The target is a DUF7700 domain-containing protein from an Actinomycetes bacterium.

Target sequence: MHEARIGVIYNMAPQPPSDKDTTWFSAGALSIGVEFRDVNPDDLLALYKDDPAQLKELLEKSPDGGFADNGVSLHVRDAADEHEYLRFDCFDNEPHYHYIHNSTEPYINNVVTYDPYALGDMLPFAIGCLRSRLPEMLPRAGAADLAAKVDVALVNQVVDEVEAVAAQAIENIRRLHAATAS

Starting binder: MSPEEVRRLAKALLDFLKEQGKASLFMQIVDQLDEARFQKFLKEFSENRSKIGNYEDFVRFLKKFLRENM

This is the structural model for those sequences.
């Protein structure tokens, strides 16, 4: 009874990770990315100031509710073809995560809103999923073959580094925001 | 529990969360717990259902369960 019907399905792929802001870690059959994100509404308006129609289209089609948020994204890809099957958007405003099927007609991007009131900060939840839940989560994204290749011991070693990098990125964001707010 | 019982209890939990406007929490719980703990959670939710009248009650119940089982 753990079907994708619990999330919201978008028929478009999420935005690709930012090359300059993402660090990738190899974990056997998987590649795990840590992406720093610190984008506010003014940054989006400035970026698209000369193309408001493109901004409107982007916001209407985005399964993430726009691109203005901050925190870290954790990405899980098949190392062989680089398709991203899981993404954990550990964001301050709209934390959520994705089951992303390897399909283009239609694209299937199932988005689950995360409630930190119920389960606490999202980063510990996401790290826990990487350590112990990938064999059950990957099939929900249509990646049963990849799930069978998960080397849990290797993933846990890699996730120690992922957690350290992600925690540092969040701390850096907090310090930056505290400095500008005071 | 039998597969039929698991489905029945899972539906009851999902229906409650939908009534609270928190349907997405169902999948968070599934992803937080392994299958054995999820089935235990379903059973305890069913047994305590009468004491859980709103989302605040549910969160207290969930946090207590996590403290005792994780």
């Amino acid at each position: 009874m753990h079907e994708a019907r619990i999330g919201v399905i978008y028929n478009m792929a999420p935005q690709p990770p930012s090359d300059k802001d993402t660090t990738w870690f190899s974990a056997g059959a998987l590649s795990i990315g840590v992406e720093f994100r610190d984008v506010n509404p003014d940054d989006l308006l400035a970026l698209y100031k000369d193309d408001p129609a493109q901004l409107k289209e982007l916001l209407e089609k985005s399964p993430d509710g726009g691109f203005a948020d901050n925190g870290v994204s954790l990405h899980v890809r098949d190392a062989a073809d680089e398709h991203e099957y899981l993404r954990f958007d550990c964001f301050d405003n709209e934390p959520h995560y994705h089951y992303i099927h390897n399909s283009t007609e239609p694209y299937i991007n199932n988005v689950v809103t995360y409630d930190p009131y119920a389960l606490g900060d999202m980063l510990p939840f996401a790290i826990g999923c990487l350590r112990s839940r990938l064999p059950e989560m990957l099939p929900r994204a249509g990646a049963a073959d990849l799930a069978a290749k998960v080397d849990v011991a290797l993933v846990n070693q890699v996730v120690d580094e992922v957690e350290a990098v992600a925690a540092q990125a969040i701390e850096n964001i907090r310090r930056l925001h505290a400095a500008t707010a005071s | 529990m039998s597969p039929e019982e698991v489905r029945r209890l899972a539906k009851a939990l999902l229906d409650f969360l939908k009534e609270q406007g928190k349907a997405s929490l169902f999948m968070q719980i599934v992803d937080q717990l392994d299958e054995a703990r999820f089935q235990k959670f379903l059973k305890e939710f069913s047994e305590n259902r009468s004491k859980i009248g709103n989302y605040e009650d549910f969160v207290r119940f969930l946090k207590k369960f996590l403290r005792e089982n994780m």

All structures and binding effects described here were computed, not measured, so however plausible, they remain predictions.

The first trial, L33Y, changed a binder loop leucine whose backbone hydrogen-bonded to the target's Arg133. Computed binding went down, and the starting design remained the reference. Tyrosine kept that bond and added no contact of its own. A backbone bond needs no particular side chain, so the contacts left the decline unexplained.

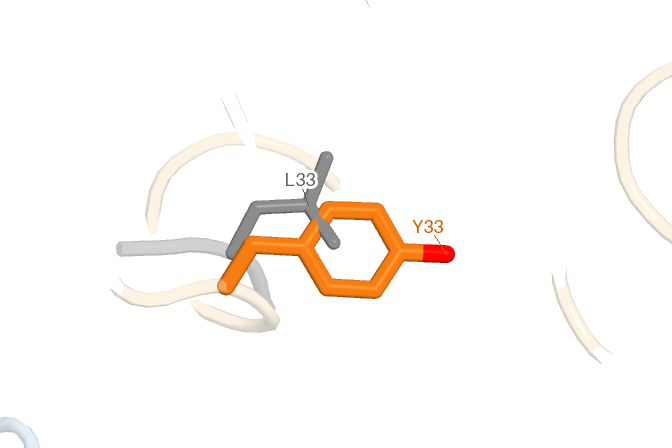
L33Y is shown with no target residue close enough to draw; close-ups show the old side chain in gray, the new in orange and target residues in blue. Only one of the repeated predictions is pictured each time, with dashes for its possible hydrogen bonds; the discussion ignores those that don't recur across predictions.

Trial 2 made the substitution Q32L in the binder's second helix, where glutamine only grazed the target's Phe125. Predicted binding was much stronger, and this design became the reference. Leucine rested against Phe125, probably a better partner for an aromatic ring than a polar amide had been. The binder's Gln28 also traded its packing against the target's Asp115 for contact with Tyr97 and a hydrogen bond to the Thr113 backbone.

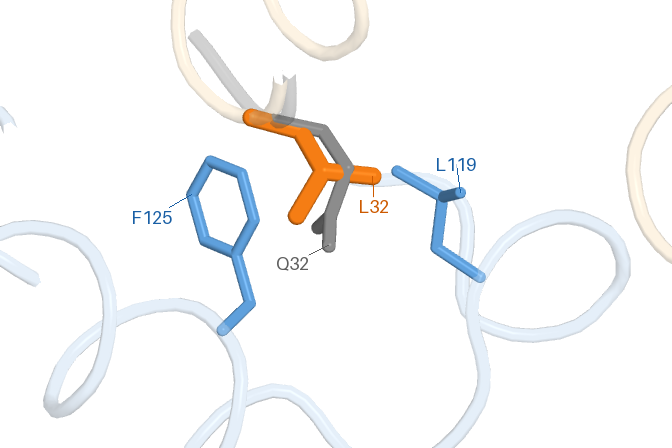
Q32L is shown with the target's Leu119 and Phe125.

Trial 3 combined K22R and D34F, both in binder loops. Lys22 had formed a salt bridge with the target's Asp115, while Asp34 had only brushed Arg133. The pair was predicted to be severely damaging. The variant could not be placed reliably on the target, leaving no contacts to interpret and no way to apportion the blame.

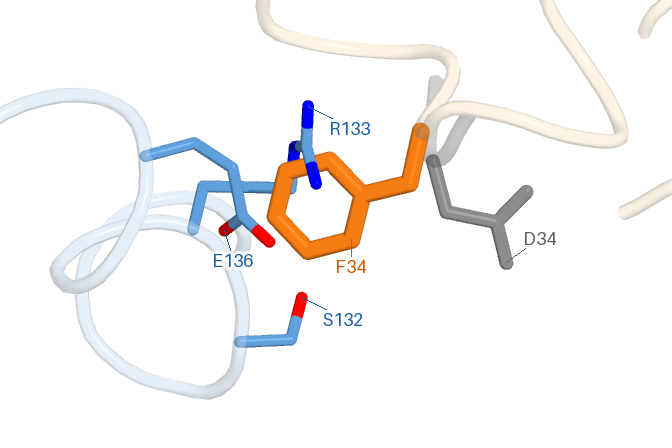
D34F is shown near the target's Ser132, Arg133 and Glu136, with the variant laid onto the earlier design's pose.

Trial 4 brought M27F and L32M into the second helix. Met27 had touched the target's Ile6, Tyr99, Val112 and Arg140, and Leu32 had touched Phe125. The modelled interface deteriorated sharply. Phe27 retained only Ile6, whereas Met32 reached both Phe125 and Leu119. The binder's Lys22 salt bridge, Phe26 contact with Ile6 and Gln28 bond to Thr113 also disappeared. A rigid ring may have fitted poorly where flexible methionine had lain, though neither substitution was tested alone.

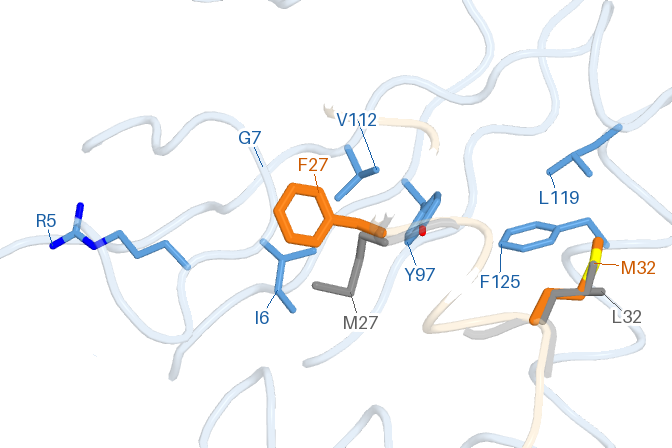
M27F and L32M are shown with the target's Arg5, Ile6, Gly7, Tyr97, Val112, Leu119 and Phe125.

In trial 5, D34S replaced the loop aspartate at the fringe of the target's Arg133. Predicted binding was weaker. Serine was just as marginally in contact, so the contacts offered no explanation, although losing a negative charge near arginine may have cost some attraction.

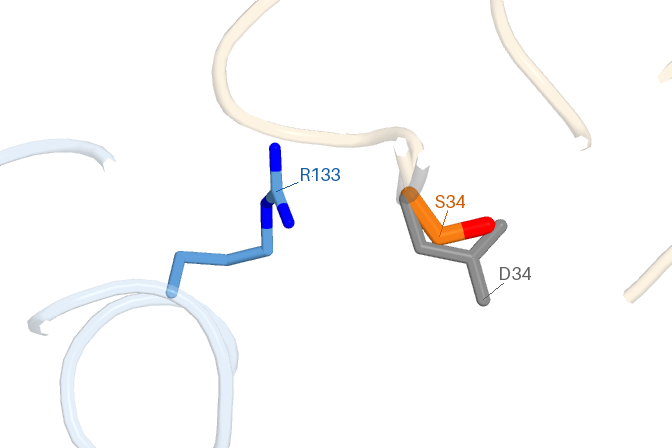
D34S is shown with the target's Arg133.

Trial 6 tested Q28Y in the second helix. Glutamine had lain against the target's Tyr97, Tyr114 and Leu119, with hydrogen bonds to the backbone of Thr113 and Asp115 and a backbone-mediated one with Tyr97. Computed binding went down steeply. Tyrosine kept the packing and added Phe125, but only the Asp115 bond survived, and the binder's Leu25 lost Leu119. The site apparently valued a compact hydrogen-bonding group over extra aromatic surface.

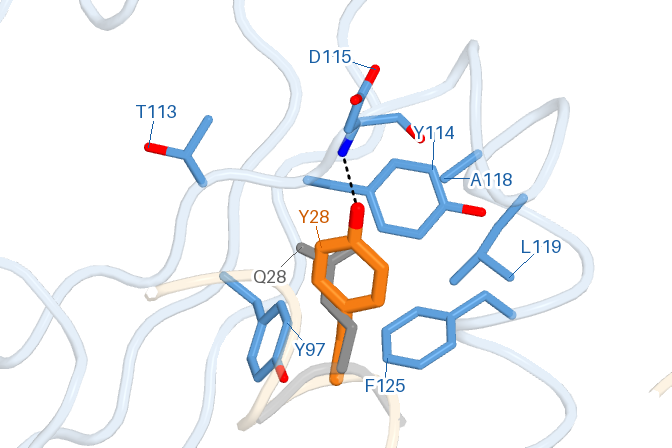
Q28Y is shown with the target's Tyr97, Thr113, Tyr114, Asp115, Ala118, Leu119 and Phe125.

Trial 7, K63I, changed a lysine in the binder's fourth helix that hydrogen-bonded to the backbone of the target's Tyr117. The substitution was predicted to be highly damaging. Isoleucine merely skimmed Ala118, and the binder's Gln28 lost its packing with Tyr97 and its bond to Thr113. Lysine's reach and terminal amine probably mattered, since isoleucine's side chain cannot donate a hydrogen bond.

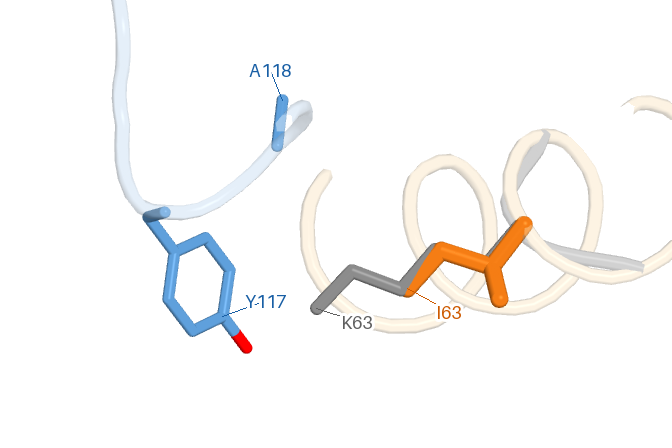
K63I is shown with the target's Tyr117 and Ala118.

Trial 8 introduced L25I in the second helix, where leucine sat against the target's Ala118 and Leu119. The modelled interface deteriorated. Isoleucine touched the same residues, so any explanation was tentative: branching closer to the backbone may have suited the helix or the local fit less well.

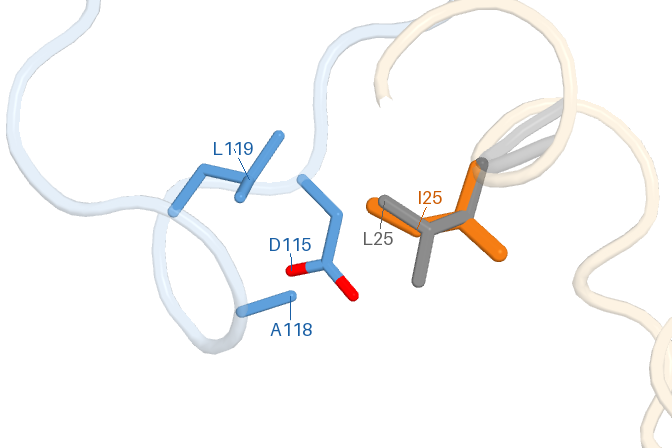
L25I is shown with the target's Asp115, Ala118 and Leu119.

The substitution in trial 9 was V30A, at a second-helix valine whose backbone hydrogen-bonded to the target's Arg133. Predicted binding was weaker. Alanine preserved the bond, leaving no lost contact to account for this. Perhaps valine's bulk had helped support the binder's own fold.

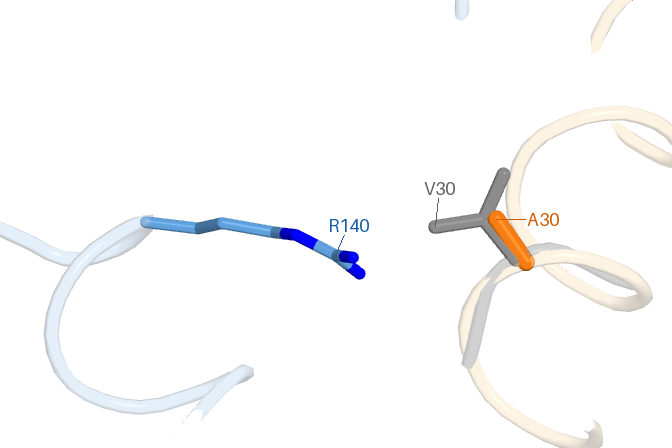
V30A is shown with the target's Arg140.

Trial 10 made D34H, at the aspartate that lightly touched the target's Arg133. Computed binding dropped a long way. Yet histidine both leaned against Arg133 and hydrogen-bonded to it, a reminder that added contacts need not improve a design. As with serine, the lost charge may have mattered, as may the loop's preferred shape.

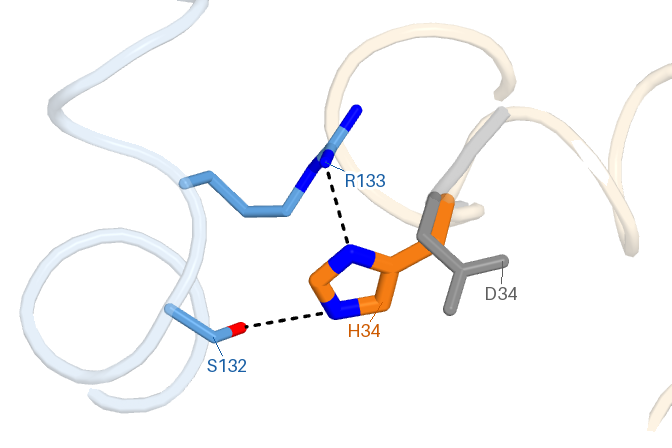
D34H is shown with the target's Ser132 and Arg133.

Trial 11 paired M27I with L62K. The binder's Met27 had contacted the target's Ile6, Tyr99, Val112 and Arg140, and Leu62, in the fourth helix, had contacted Leu119. Predicted binding was far weaker. Ile27 kept all of methionine's partners, while Lys62 touched Ala118 and Leu119 and hydrogen-bonded to the Ala118 backbone. The neighbouring Lys63, however, lost its bond to the target's Tyr117. Placing a charge against a nonpolar patch could have been costly, but a branched residue at 27 could also have contributed.

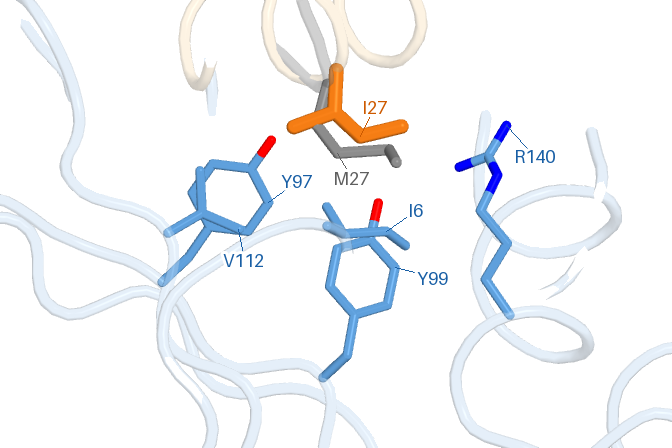
M27I is shown with the target's Ile6, Tyr97, Tyr99, Val112 and Arg140.

Trial 12 combined D31M and D34P. Asp31, in the binder's second helix, had hydrogen-bonded to the target's Tyr97 and Tyr99, formed a salt bridge with Arg140 and touched Tyr97, Phe125 and Met137, with its backbone bonded to Arg133. Asp34 had been at the edge of Arg133. The pair was predicted to be advantageous and was carried forward in the new reference.

Met31 gave up the side-chain polar bonds, kept the backbone bond and nestled among Tyr97, Phe125, Cys129, Arg133 and Met137. Pro34 remained peripheral. Elsewhere, the binder's Gln28 gained a hydrogen bond to Tyr97, while Lys22 lost its salt bridge and Phe26 and Met27 lost some packing. Methionine may have suited this largely hydrophobic pocket better than a charge, and proline may have stiffened the loop, but their effects could not be separated.

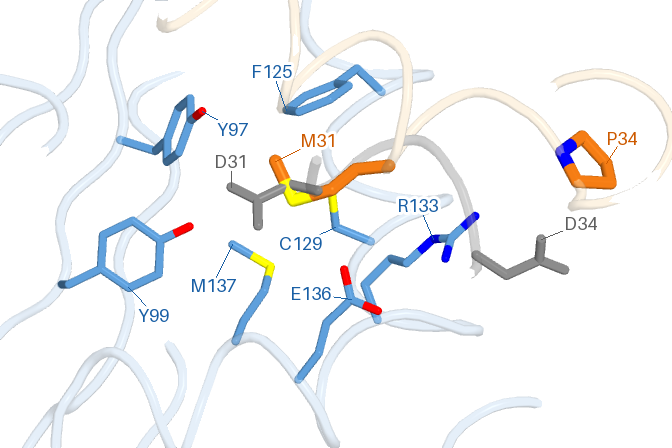
D31M and D34P are shown with the target's Tyr97, Tyr99, Phe125, Cys129, Arg133, Glu136 and Met137.

In trial 13, L25M and L62V replaced two binder leucines, the first touching the target's Asp115, Ala118 and Leu119 and the second touching Ala118. The modelled interface deteriorated greatly. Met25 kept the same partners, but the shorter Val62 hardly reached the target. Despite some new packing nearby, the binder's Gln28 and Lys63 lost their bonds to the Asp115 and Tyr117 backbones. Either substitution might have altered how the two helices sat around this patch.

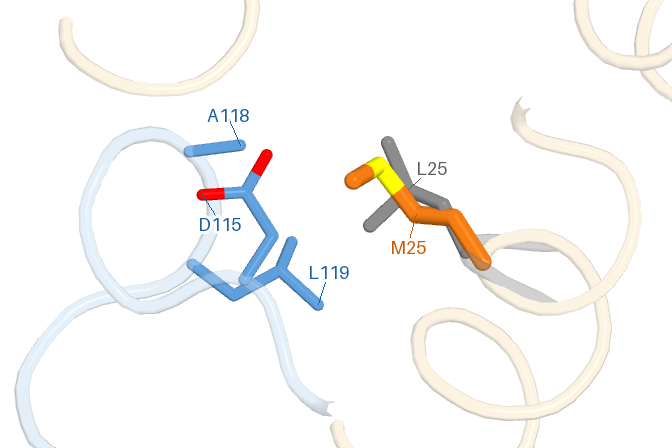
L25M is shown with the target's Asp115, Ala118 and Leu119.

Trial 14, L32V, shortened the binder side chain resting on the target's Phe125. Computed binding went down. Valine still touched the ring and the binder's Lys22 regained its salt bridge, but Leu25 lost contact with Asp115 and Gln28 lost its hydrogen bond to Tyr97. Hydrophobicity alone seemed insufficient here, with leucine's length and shape probably giving the better fit.

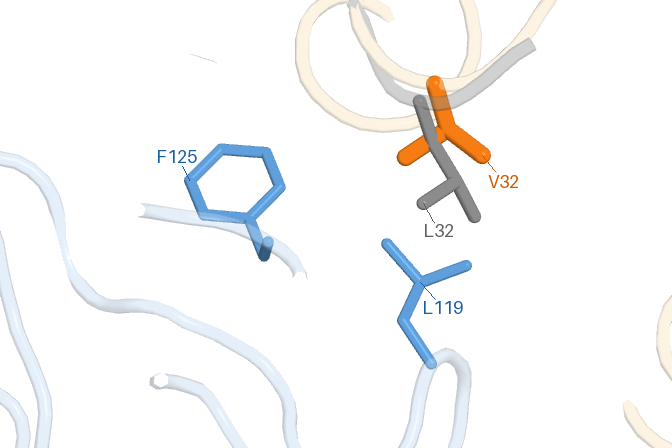
L32V is shown with the target's Leu119 and Phe125.

Trial 15 tested Q28N. The binder's glutamine now hydrogen-bonded to the target's Tyr97 and the backbone of Thr113 and Asp115, and lay against Tyr97, Tyr114 and Phe125. Predicted binding was stronger, making this design the reference. Asparagine kept all those bonds and sat against Tyr114 and Leu119. The binder's Ser24 gained contact with Thr113 and Lys63 with Ala118, while Met31 lost Tyr97 and Cys129. The shorter amide plausibly made the same bonds with less crowding, consistent with bulky tyrosine's poor showing.

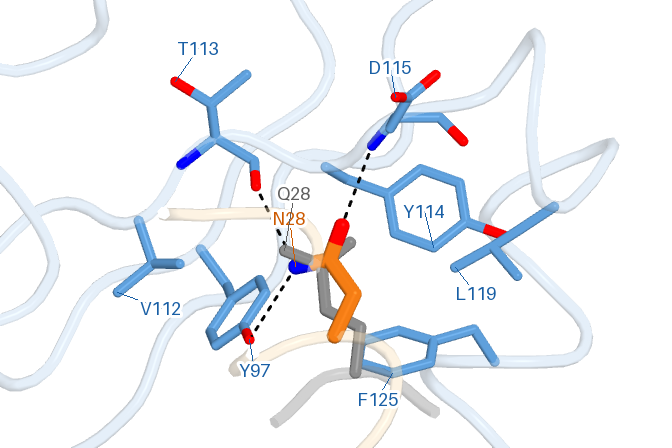
Q28N is shown with the target's Tyr97, Val112, Thr113, Tyr114, Asp115, Leu119 and Phe125.

Trial 16 joined K22S to Y55W. The binder's Lys22 was by then only just touching the target's Asp115, while Tyr55, in the fourth helix, hydrogen-bonded to Asp115 and lay against Tyr117. Computed binding fell drastically. No dependable pose emerged, so new contacts could not be read. Losing the tyrosine hydroxyl was a plausible cause, though so was removing a positive charge near Asp115.

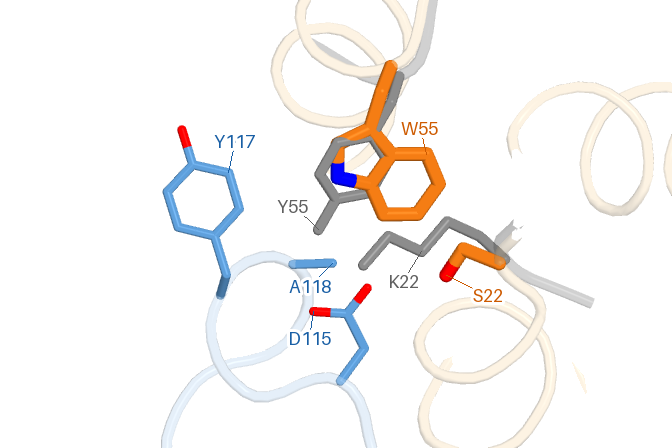
Y55W and K22S are shown with the target's Asp115, Tyr117 and Ala118, with the variant laid onto the earlier design's pose.

The best design overall came from trial 15 and carried Q28N, D31M, Q32L and D34P. Its predicted binding was far stronger than the starting design's, and its interface was modelled with confidence.

Final binder: MSPEEVRRLAKALLDFLKEQGKASLFMNIVMLLPEARFQKFLKEFSENRSKIGNYEDFVRFLKKFLRENM

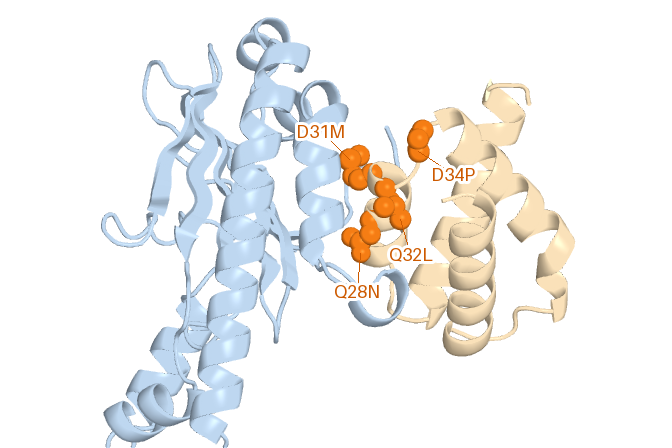
The final complex is shown with the target in pale blue, the binder in pale orange and the side chains that differ from the start as orange spheres.

Against this target, the predictions favored a second helix combining hydrophobic packing with a compact polar anchor. That meant leucine at binder position 32 against the target's Phe125, leucine at 25 against Ala118 and Leu119, and asparagine at 28 bonding to Tyr97 and the Thr113 and Asp115 backbone. Methionine at 31, beside Phe125, Arg133 and Met137, was favored together with proline at 34.

In the fourth helix, the predictions favored Lys63 for its reach to the target's Tyr117 backbone. They also supported keeping the binder's Tyr55 by Asp115 and Leu62 by Leu119, along with Met27 by Ile6 and the loop's Lys22, although these were only changed in pairs.

They disfavored aromatic bulk at binder positions 28 and 33, beta-branched side chains at 25, 32 and 63, alanine at 30, and serine or histidine at 34. Overall, well-fitting side chains and intact hydrogen bonds to the target's backbone were better guides to predicted binding than simply adding contacts.